# Editing a minibinder against ribosome-recycling factor

The target is ribosome-recycling factor from the Microgenomates group.

Target sequence: MDKTLQNAQKQMSQAITILREDLGTIRAGRASAALIEHVRIKVYGGSTELSLTELATISSSDAKTMVVSPFDQSIIDEIERGLTQANLGLTVSQDGQIIRVLVPPMTEERRQEFIKLAKTKTEGVHVMIRQARQEAMNQIKNKEQQSEISEDEKFRFEKEVQKITDEKTKEADDILNRKVNELVTL

Starting binder: QLRGDTEGMTPEELARFLELSALLREIDRKLRAAGGKDPELQKQQYAAEDEQIEMLKEAARKSQ

Folding the sequences together gives this model.
Amino acid sequence: MDKTLQNAQKQMSQAITILREDLGTIRAGRASAALIEHVRIKVYGGSTELSLTELATISSSDAKTMVVSPFDQSIIDEIERGLTQANLGLTVSQDGQIIRVLVPPMTEERRQEFIKLAKTKTEGVHVMIRQARQEAMNQIKNKEQQSEISEDEKFRFEKEVQKITDEKTKEADDILNRKVNELVTL
Amino acid sequence: QLRGDTEGMTPEELARFLELSALLREIDRKLRAAGGKDPELQKQQYAAEDEQIEMLKEAARKSQ
């Protein structure tokens, strides 16, 4: 039983790590490599997945523009697609041998777009947390059906799984709220 | 491994995904008020969760 609870907590902690990573990509100021450097790009026909920093030099040409210079020109189309598919609220365009990434002005409309994006990414992480809860609850149910634990132990373990779920869901919501507060103070 | 990424979803699929999230939030609130024991709400909870998980898996396949 300790393994069931530990595995659930591990899976939920992985979801929290993903959330921190995903919300860190949401632009809250001006152009910087940090906005896109971690983006994972499928290249060479989808057989390889690497971070943008492994595929290109990233620089800021001014406060609103980043320039992505691929080390290998043959994958420039794949890099452009990967950046566009990352759904970061940035304008991605190819300009010859480079990719320009524009950071829109922080207007009220743009701010609300970023807040909506942060909320959407957080809902994906909520699903990961709930999946881990569901797997743990199924394992507890099966152990009770196999007489490995009593009905009273089943209820105790289900309560523990729900407690961990609540704690991780609150942690995810706190991370979201911090990002939303960041966006509204710009 | 499920990453929670919605990038492969159409606008209609994303709207359904977010609708399910709102439903799950309401179901969770009702389950807490009932002391965590309501078989019909638990059944609805699992169905909605399963639909969201499948939507994320399908979105991941389309993003390959």

All structures and binding outcomes here are computed, and none has been tested by experiment.

## Step 1: Leu18Trp and Lys37Arg

With Leu18Trp and Lys37Arg in the binder, the predicted complex is tighter. Leu18, in the first helix, lies against target Thr120 and Glu123, and the broader tryptophan ring also reaches target Lys119. In the binder's loop, Arg37 settles against target Phe155, where lysine had no lasting contact. Binder Phe17 loses touch with target Gly124. Either added contact could explain the gain, and both edits enter the working design.

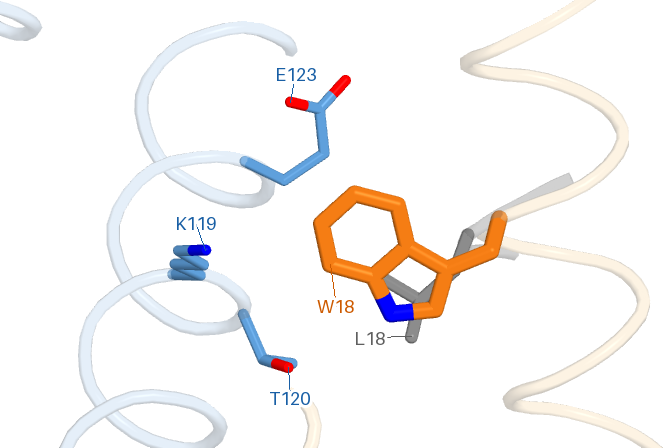
Leu18Trp beside target Lys119, Thr120 and Glu123, with the old side chain gray, the new one orange and target residues blue. Here and below, any dashes link polar atoms that lie close in one sampled model; a bond that most other predictions lack is treated as absent in the text.

## Step 2: Lys30Gln and Glu49Asp

Lys30Gln with Glu49Asp is a predicted loss for binding. Binder position 30 stays clear of the target. In the second helix, the shorter Asp49 keeps glutamate's salt bridge to target Arg133 and adds one to Arg130, but gives up a hydrogen bond to Gln134. That trade or the distant edit could be responsible, and neither edit is kept.

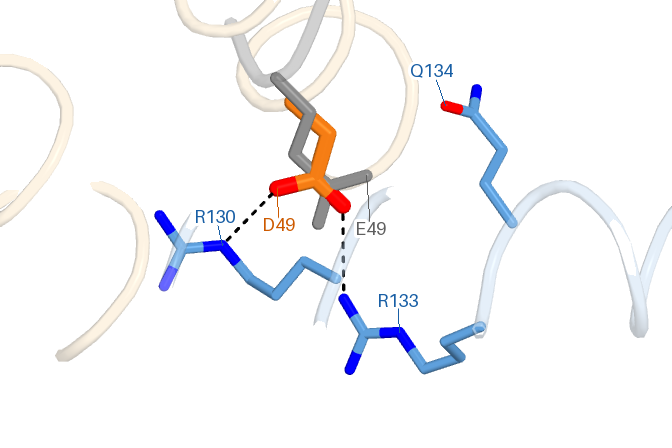
Glu49Asp with target Arg130, Arg133 and Gln134.

## Step 3: Thr6Ser and Gln52Val

Thr6Ser and Gln52Val probably impair binding severely, according to the prediction. Gln52, in the second helix, rests on target Val127 and hydrogen-bonds to Arg130, which a valine side chain cannot do. The binder adopts another pose, with Val52 against target Leu117 and loop residue 6 trading target Thr120 for a hydrogen bond to Glu123. Glutamine may help fix the original placement. The pair is dropped.

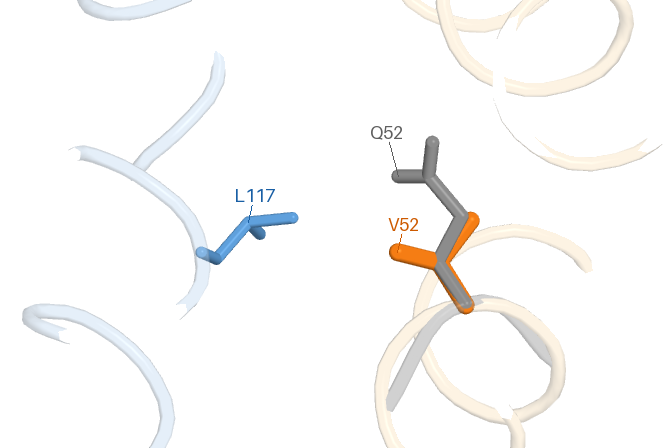
Gln52Val near target Leu117, with the old binder laid onto the new pose.

## Step 4: Arg37Val and Asp50Ser

Arg37Val and Asp50Ser may leave affinity about unchanged in the model. The binder's loop loses its contact with target Phe155, and position 50, in the second helix, loses its hydrogen bond to target Gln134. The pose also changes, so the even result does not show that these contacts are dispensable in the original arrangement. The working design stays as it is.

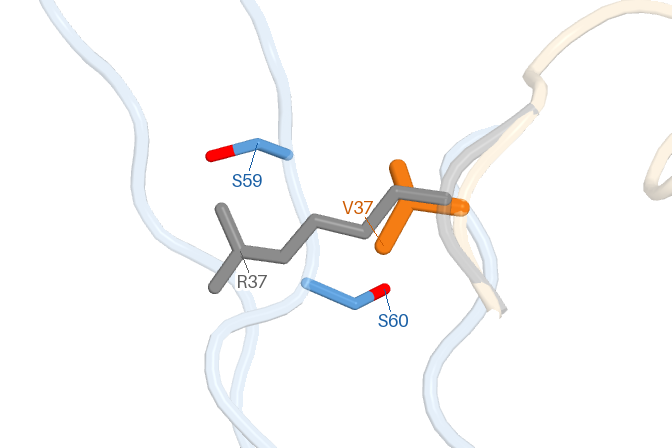
Arg37Val with target Ser59 and Ser60, the old binder laid onto the new pose.

## Step 5: Glu7Asp and Leu24Phe

Following Glu7Asp and Leu24Phe, the target is expected to be bound far worse than by the working design. No reliable placement emerges for the binder. Its loop residue Glu7 had no lasting target contact, and Leu24, in the first helix, only grazed target Arg130. A rigid phenyl ring may be too bulky there, though the old contacts explain little. Both edits are discarded.

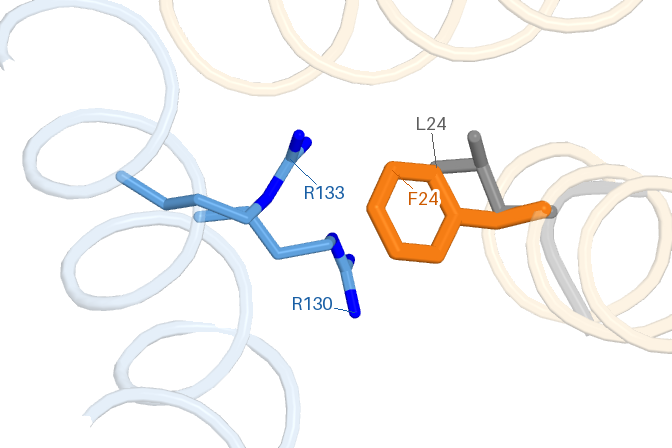
Leu24Phe near target Arg130 and Arg133, with the variant laid onto the earlier pose.

## Step 6: Leu2Val and Arg25Leu

The model indicates that Leu2Val and Arg25Leu greatly weaken the interface. It cannot place this variant with confidence. Leu2, in the binder's opening loop, lay against target Met128, and Arg25, in the first helix, formed a salt bridge with target Glu123. Valine has less reach and leucine has no charge, so either edit could remove an anchor. Neither is carried forward.

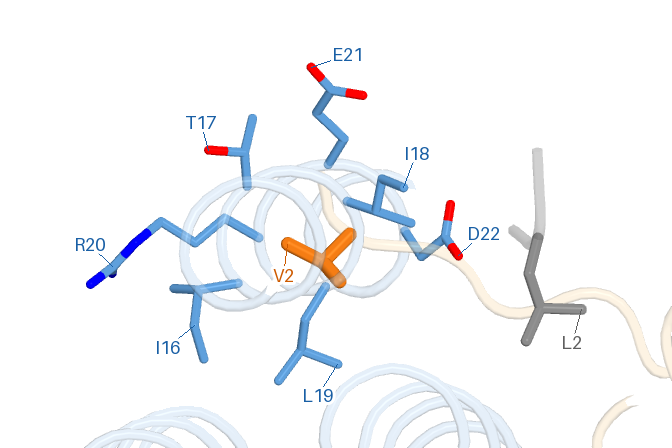
Leu2Val with target Ile16 through Asp22, the variant laid onto the earlier pose.

## Step 7: Leu14Val and Phe17Ile

When Leu14Val and Phe17Ile are introduced, the computed complex is much weaker. Its geometry becomes uncertain too. In the binder's first helix, Leu14 only brushed target Thr120, while Phe17 covered target Glu123 and Val127. Both replacements are smaller and branch close to the backbone, which may cost surface coverage and helix stability. The pair is set aside.

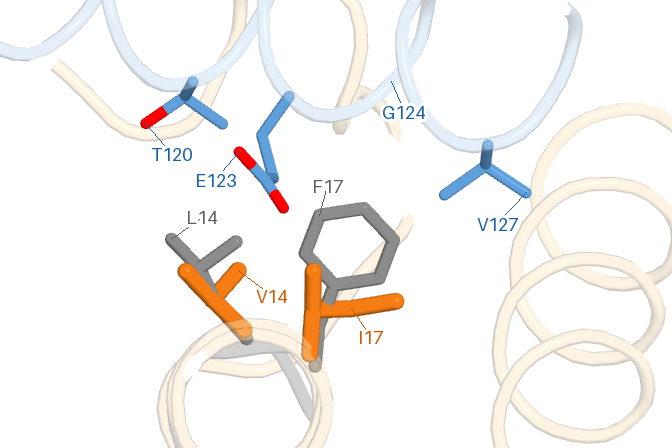
Phe17Ile and Leu14Val with target Thr120, Glu123, Gly124 and Val127, the variant laid onto the earlier pose.

## Step 8: Arg3Leu and Glu49Lys

Arg3Leu with Glu49Lys is a loss for modelled binding. Binder Glu49 sat against target Arg130 and paired with Arg133, so lysine would bring a positive charge to an already positive patch. This plausibly drives the change of pose, in which Lys49 hydrogen-bonds to the backbone of target Thr25. Binder loop residue 3 also loses its faint contacts with target Ile18, Asp22 and Met128. Neither edit is kept.

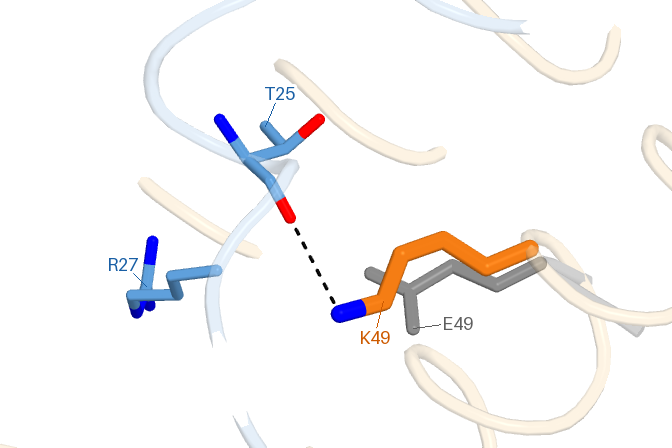
Glu49Lys near target Thr25 and Arg27, with the old binder laid onto the new pose.

## Step 9: Leu2Phe and Glu49Lys

For Leu2Phe with Glu49Lys, the prediction is a probable impairment. The binder again relocates, with Lys49 bonded to the backbone of target Thr25. Binder Phe2 merely skims target Val127, where leucine rested on Met128. The same displacement with different partner edits points to the charge reversal as the likely cause. The working design is unchanged.

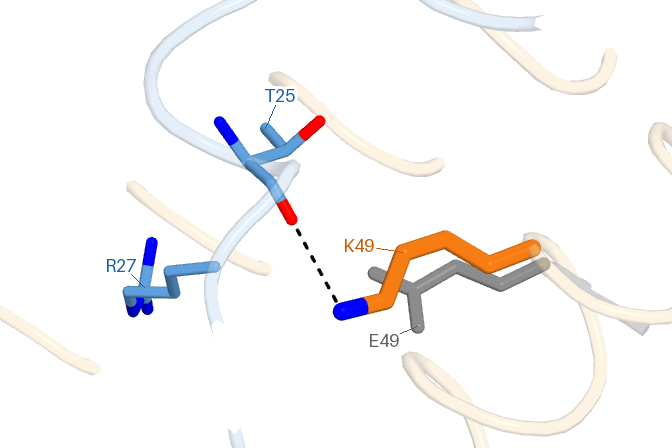
Glu49Lys beside target Thr25 and Arg27, the old binder laid onto the new pose.

## Step 10: Leu2Ile and Arg32Tyr

Leu2Ile and Arg32Tyr raise the prospect of lower predicted affinity. Binder Ile2 exchanges target Met128 for Gln131, gaining a backbone hydrogen bond. In the first helix, Arg32 formed a salt bridge with target Asp166, whereas uncharged tyrosine finds no steady partner. The lost charge pair may outweigh the new bond, though the edits are not tested separately. Both are dropped.

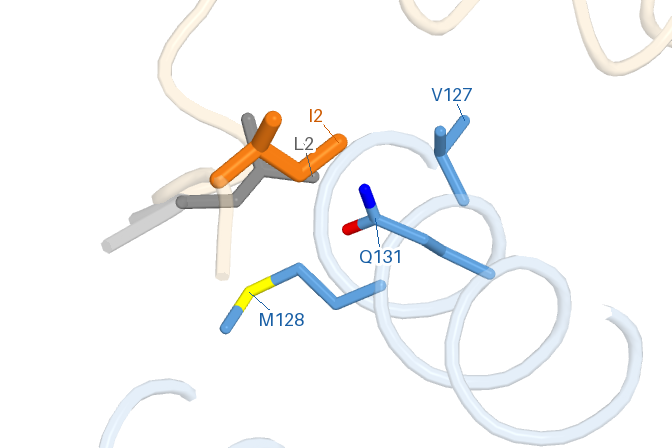
Leu2Ile with target Val127, Met128 and Gln131.

## Step 11: Tyr46Leu and Asp50Leu

After Tyr46Leu and Asp50Leu, the binder is expected to hold the target less well. Both positions, a turn apart on the second helix, engaged target Gln134, tyrosine by packing and aspartate by a hydrogen bond. In the altered pose, Leu46 has no stable contact and Leu50 just grazes target Arg110. Purely hydrocarbon side chains seem a poor match for the glutamine's amide. Neither edit is retained.

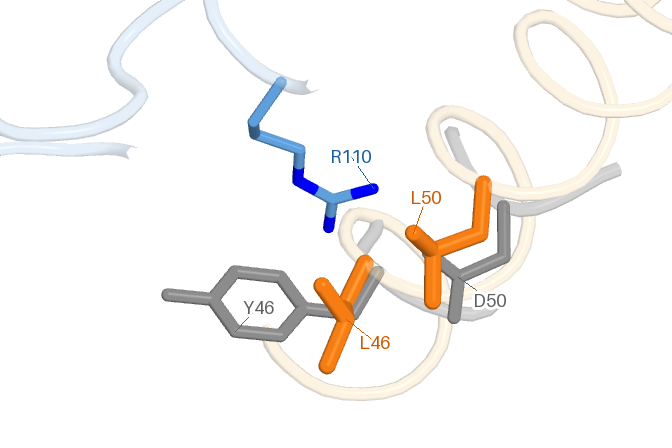
Tyr46Leu and Asp50Leu with target Arg110, the old binder laid onto the new pose.

## Step 12: Glu49Asp and Asp50Thr

The model finds that Glu49Asp and Asp50Thr strengthen the interface. As in step 2, binder Asp49 pairs with target Arg130 and Arg133 and lets go of Gln134. Binder Thr50 preserves its position's hydrogen bond to Gln134. Elsewhere, binder Tyr46 gains a backbone hydrogen bond to that glutamine, and Ile53 meets target Val127.

Glu49Asp fared worse alongside Lys30Gln, so its value appears to depend on the accompanying edit. Threonine may let this stretch of helix sit closer. Both edits join the working design.

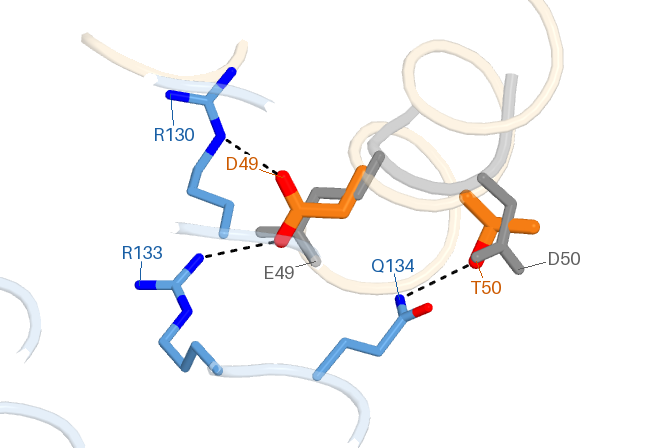
Glu49Asp and Asp50Thr with target Arg130, Arg133 and Gln134.

## Step 13: Gln1Asn and Thr50Asn

With Gln1Asn and Thr50Asn, the modelled complex is weaker. The binder's first residue makes no lasting target contact in either form, and Asn50 hydrogen-bonds to target Gln134 just as threonine does. The contacts do not explain the loss, and the pair is discarded.

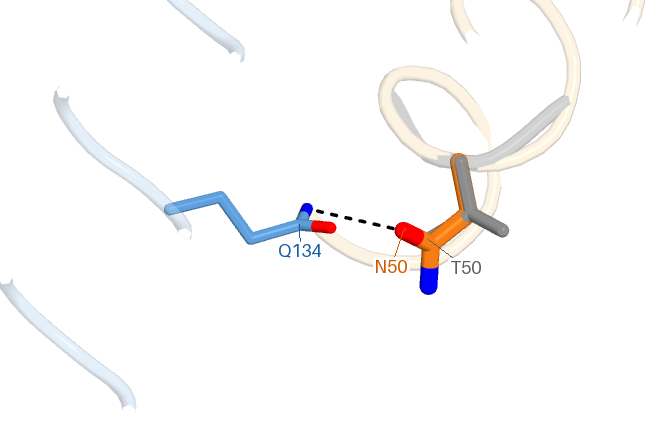
Thr50Asn with target Gln134.

## Step 14: Arg37Ile and Tyr46Val

Arg37Ile with Tyr46Val is a large predicted loss for binding. Binder Ile37 still lies against target Phe155. Val46, however, scarcely reaches target Gln134 and lacks the backbone hydrogen bond that tyrosine made, while binder Ile53 leaves target Val127. The loosened hold on Gln134 is a plausible cause, although losing arginine's charge could also matter. Neither edit is kept.

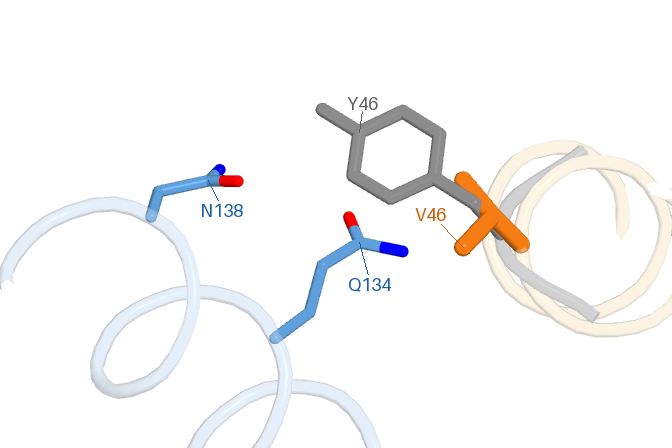
Tyr46Val with target Gln134 and Asn138.

## Step 15: Phe17Met and Ser21Thr

Phe17Met and Ser21Thr bring a probable and severe impairment in the model. Flexible Met17 only brushes target Glu123 and Val127, while Thr21 keeps serine's hydrogen bond to Glu123.

The effects spread. Binder Trp18 leaves target Thr120, Arg25 switches from target Glu123 to Asp173, and Asp49 loses its salt bridge to target Arg130. New contacts from binder Leu24 to target Arg130 and binder Asp28 to target Arg133 evidently do not compensate. As in step 7, losing the phenyl ring is a suspect. Both edits are dropped.

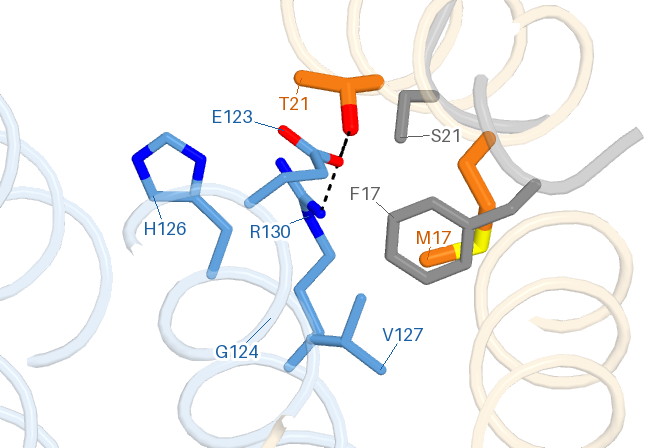
Ser21Thr and Phe17Met with target Glu123, Gly124, His126, Val127 and Arg130.

## Step 16: Arg32Lys and Asp38Ser

Arg32Lys and Asp38Ser appear to make little difference to predicted affinity. Binder Lys32 preserves the salt bridge to target Asp166, suggesting that either positive side chain serves, and loop position 38 remains out of contact. Binder Gln42 and Gln45 pick up target Glu158 and Arg133, respectively. Against that, binder Asp28 approaches the like-charged Asp166, and Ile53 leaves target Val127. The working design stands.

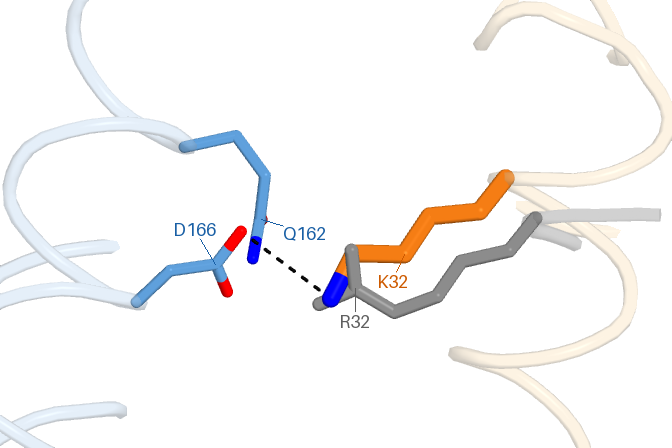
Arg32Lys with target Gln162 and Asp166.

## Step 17: Arg3Lys and Phe17Ala

Following Arg3Lys and Phe17Ala, the target is expected to be held far more weakly. The binder has no dependable placement. Its Arg3 lay on target Ile18 and paired with Asp22, and lysine at least conserves that charge. Alanine removes the whole ring that covered target Glu123 and Val127. Every replacement of Phe17 has accompanied a large loss, which implicates it, though always with a second edit. The pair is set aside.

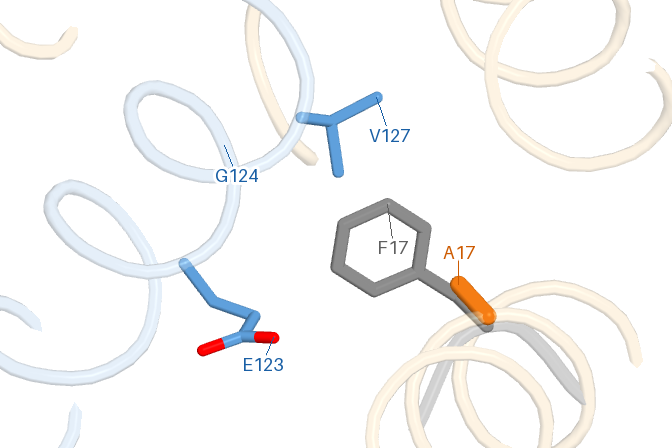
Phe17Ala with target Glu123, Gly124 and Val127, the variant laid onto the earlier pose.

## Step 18: Arg32Lys and Tyr46Asp

The model indicates that Arg32Lys and Tyr46Asp leave the interface about as strong. Binder Lys32 again pairs with target Asp166, and the shifts at binder Asp28, Gln45 and Ile53 from step 16 recur. Asp46 keeps the backbone hydrogen bond to target Gln134 and replaces ring packing with a further hydrogen bond. Set beside leucine and valine, this suggests that engaging Gln134 matters more than having a ring. Neither edit is adopted.

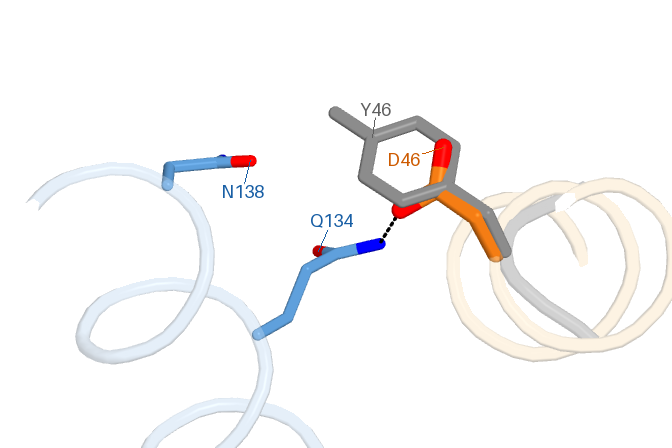
Tyr46Asp with target Gln134 and Asn138.

## The final design

The best design is that of step 12, carrying Leu18Trp, Lys37Arg, Glu49Asp and Asp50Thr. It is predicted to bind far better than the starting binder, with a confidently modelled interface.

Final binder: QLRGDTEGMTPEELARFWELSALLREIDRKLRAAGGRDPELQKQQYAADTEQIEMLKEAARKSQ

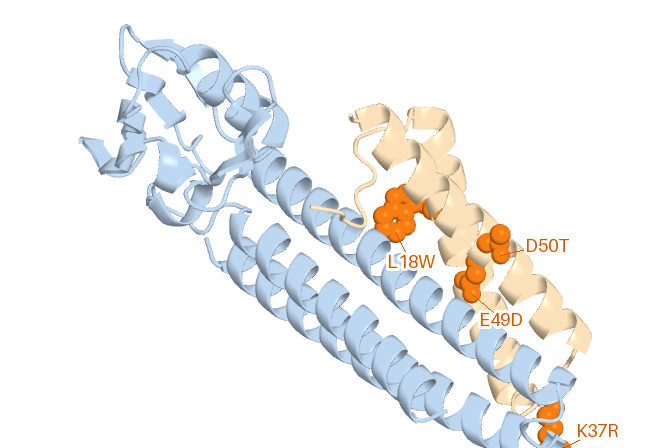
The whole final complex, with the target pale blue, the binder pale orange and side chains that differ from the start as orange spheres.

## What the target wants from a binder

On the binder's first helix, the predictions favor aromatic side chains, with Phe17 over target Glu123 and Val127 and Trp18 across target Lys119, Thr120 and Glu123. Binder Ser21 and Arg25 supply polar partners for Glu123, and position 32 suits arginine or lysine opposite target Asp166. In the loops, binder Arg3 pairs with target Asp22 and Arg37 rests on target Phe155.

On the second helix, they favor an acid at position 49 facing target Arg130 and Arg133, best seen as aspartate together with Thr50. Binder positions 46 and 50 should engage target Gln134, with tyrosine or aspartate serving at 46. Binder Gln52, Ile53 and Leu56 gather around target Val127, and the glutamine also bonds to Arg130.

The predictions disfavor a positive charge at binder position 49, loss of the ring at 17, uncharged replacements at 25 and 32, aliphatic side chains at 46 and 50, valine at 52 and phenylalanine at 24. All these preferences are inferred from paired edits, so those that recur with different partners deserve the most weight.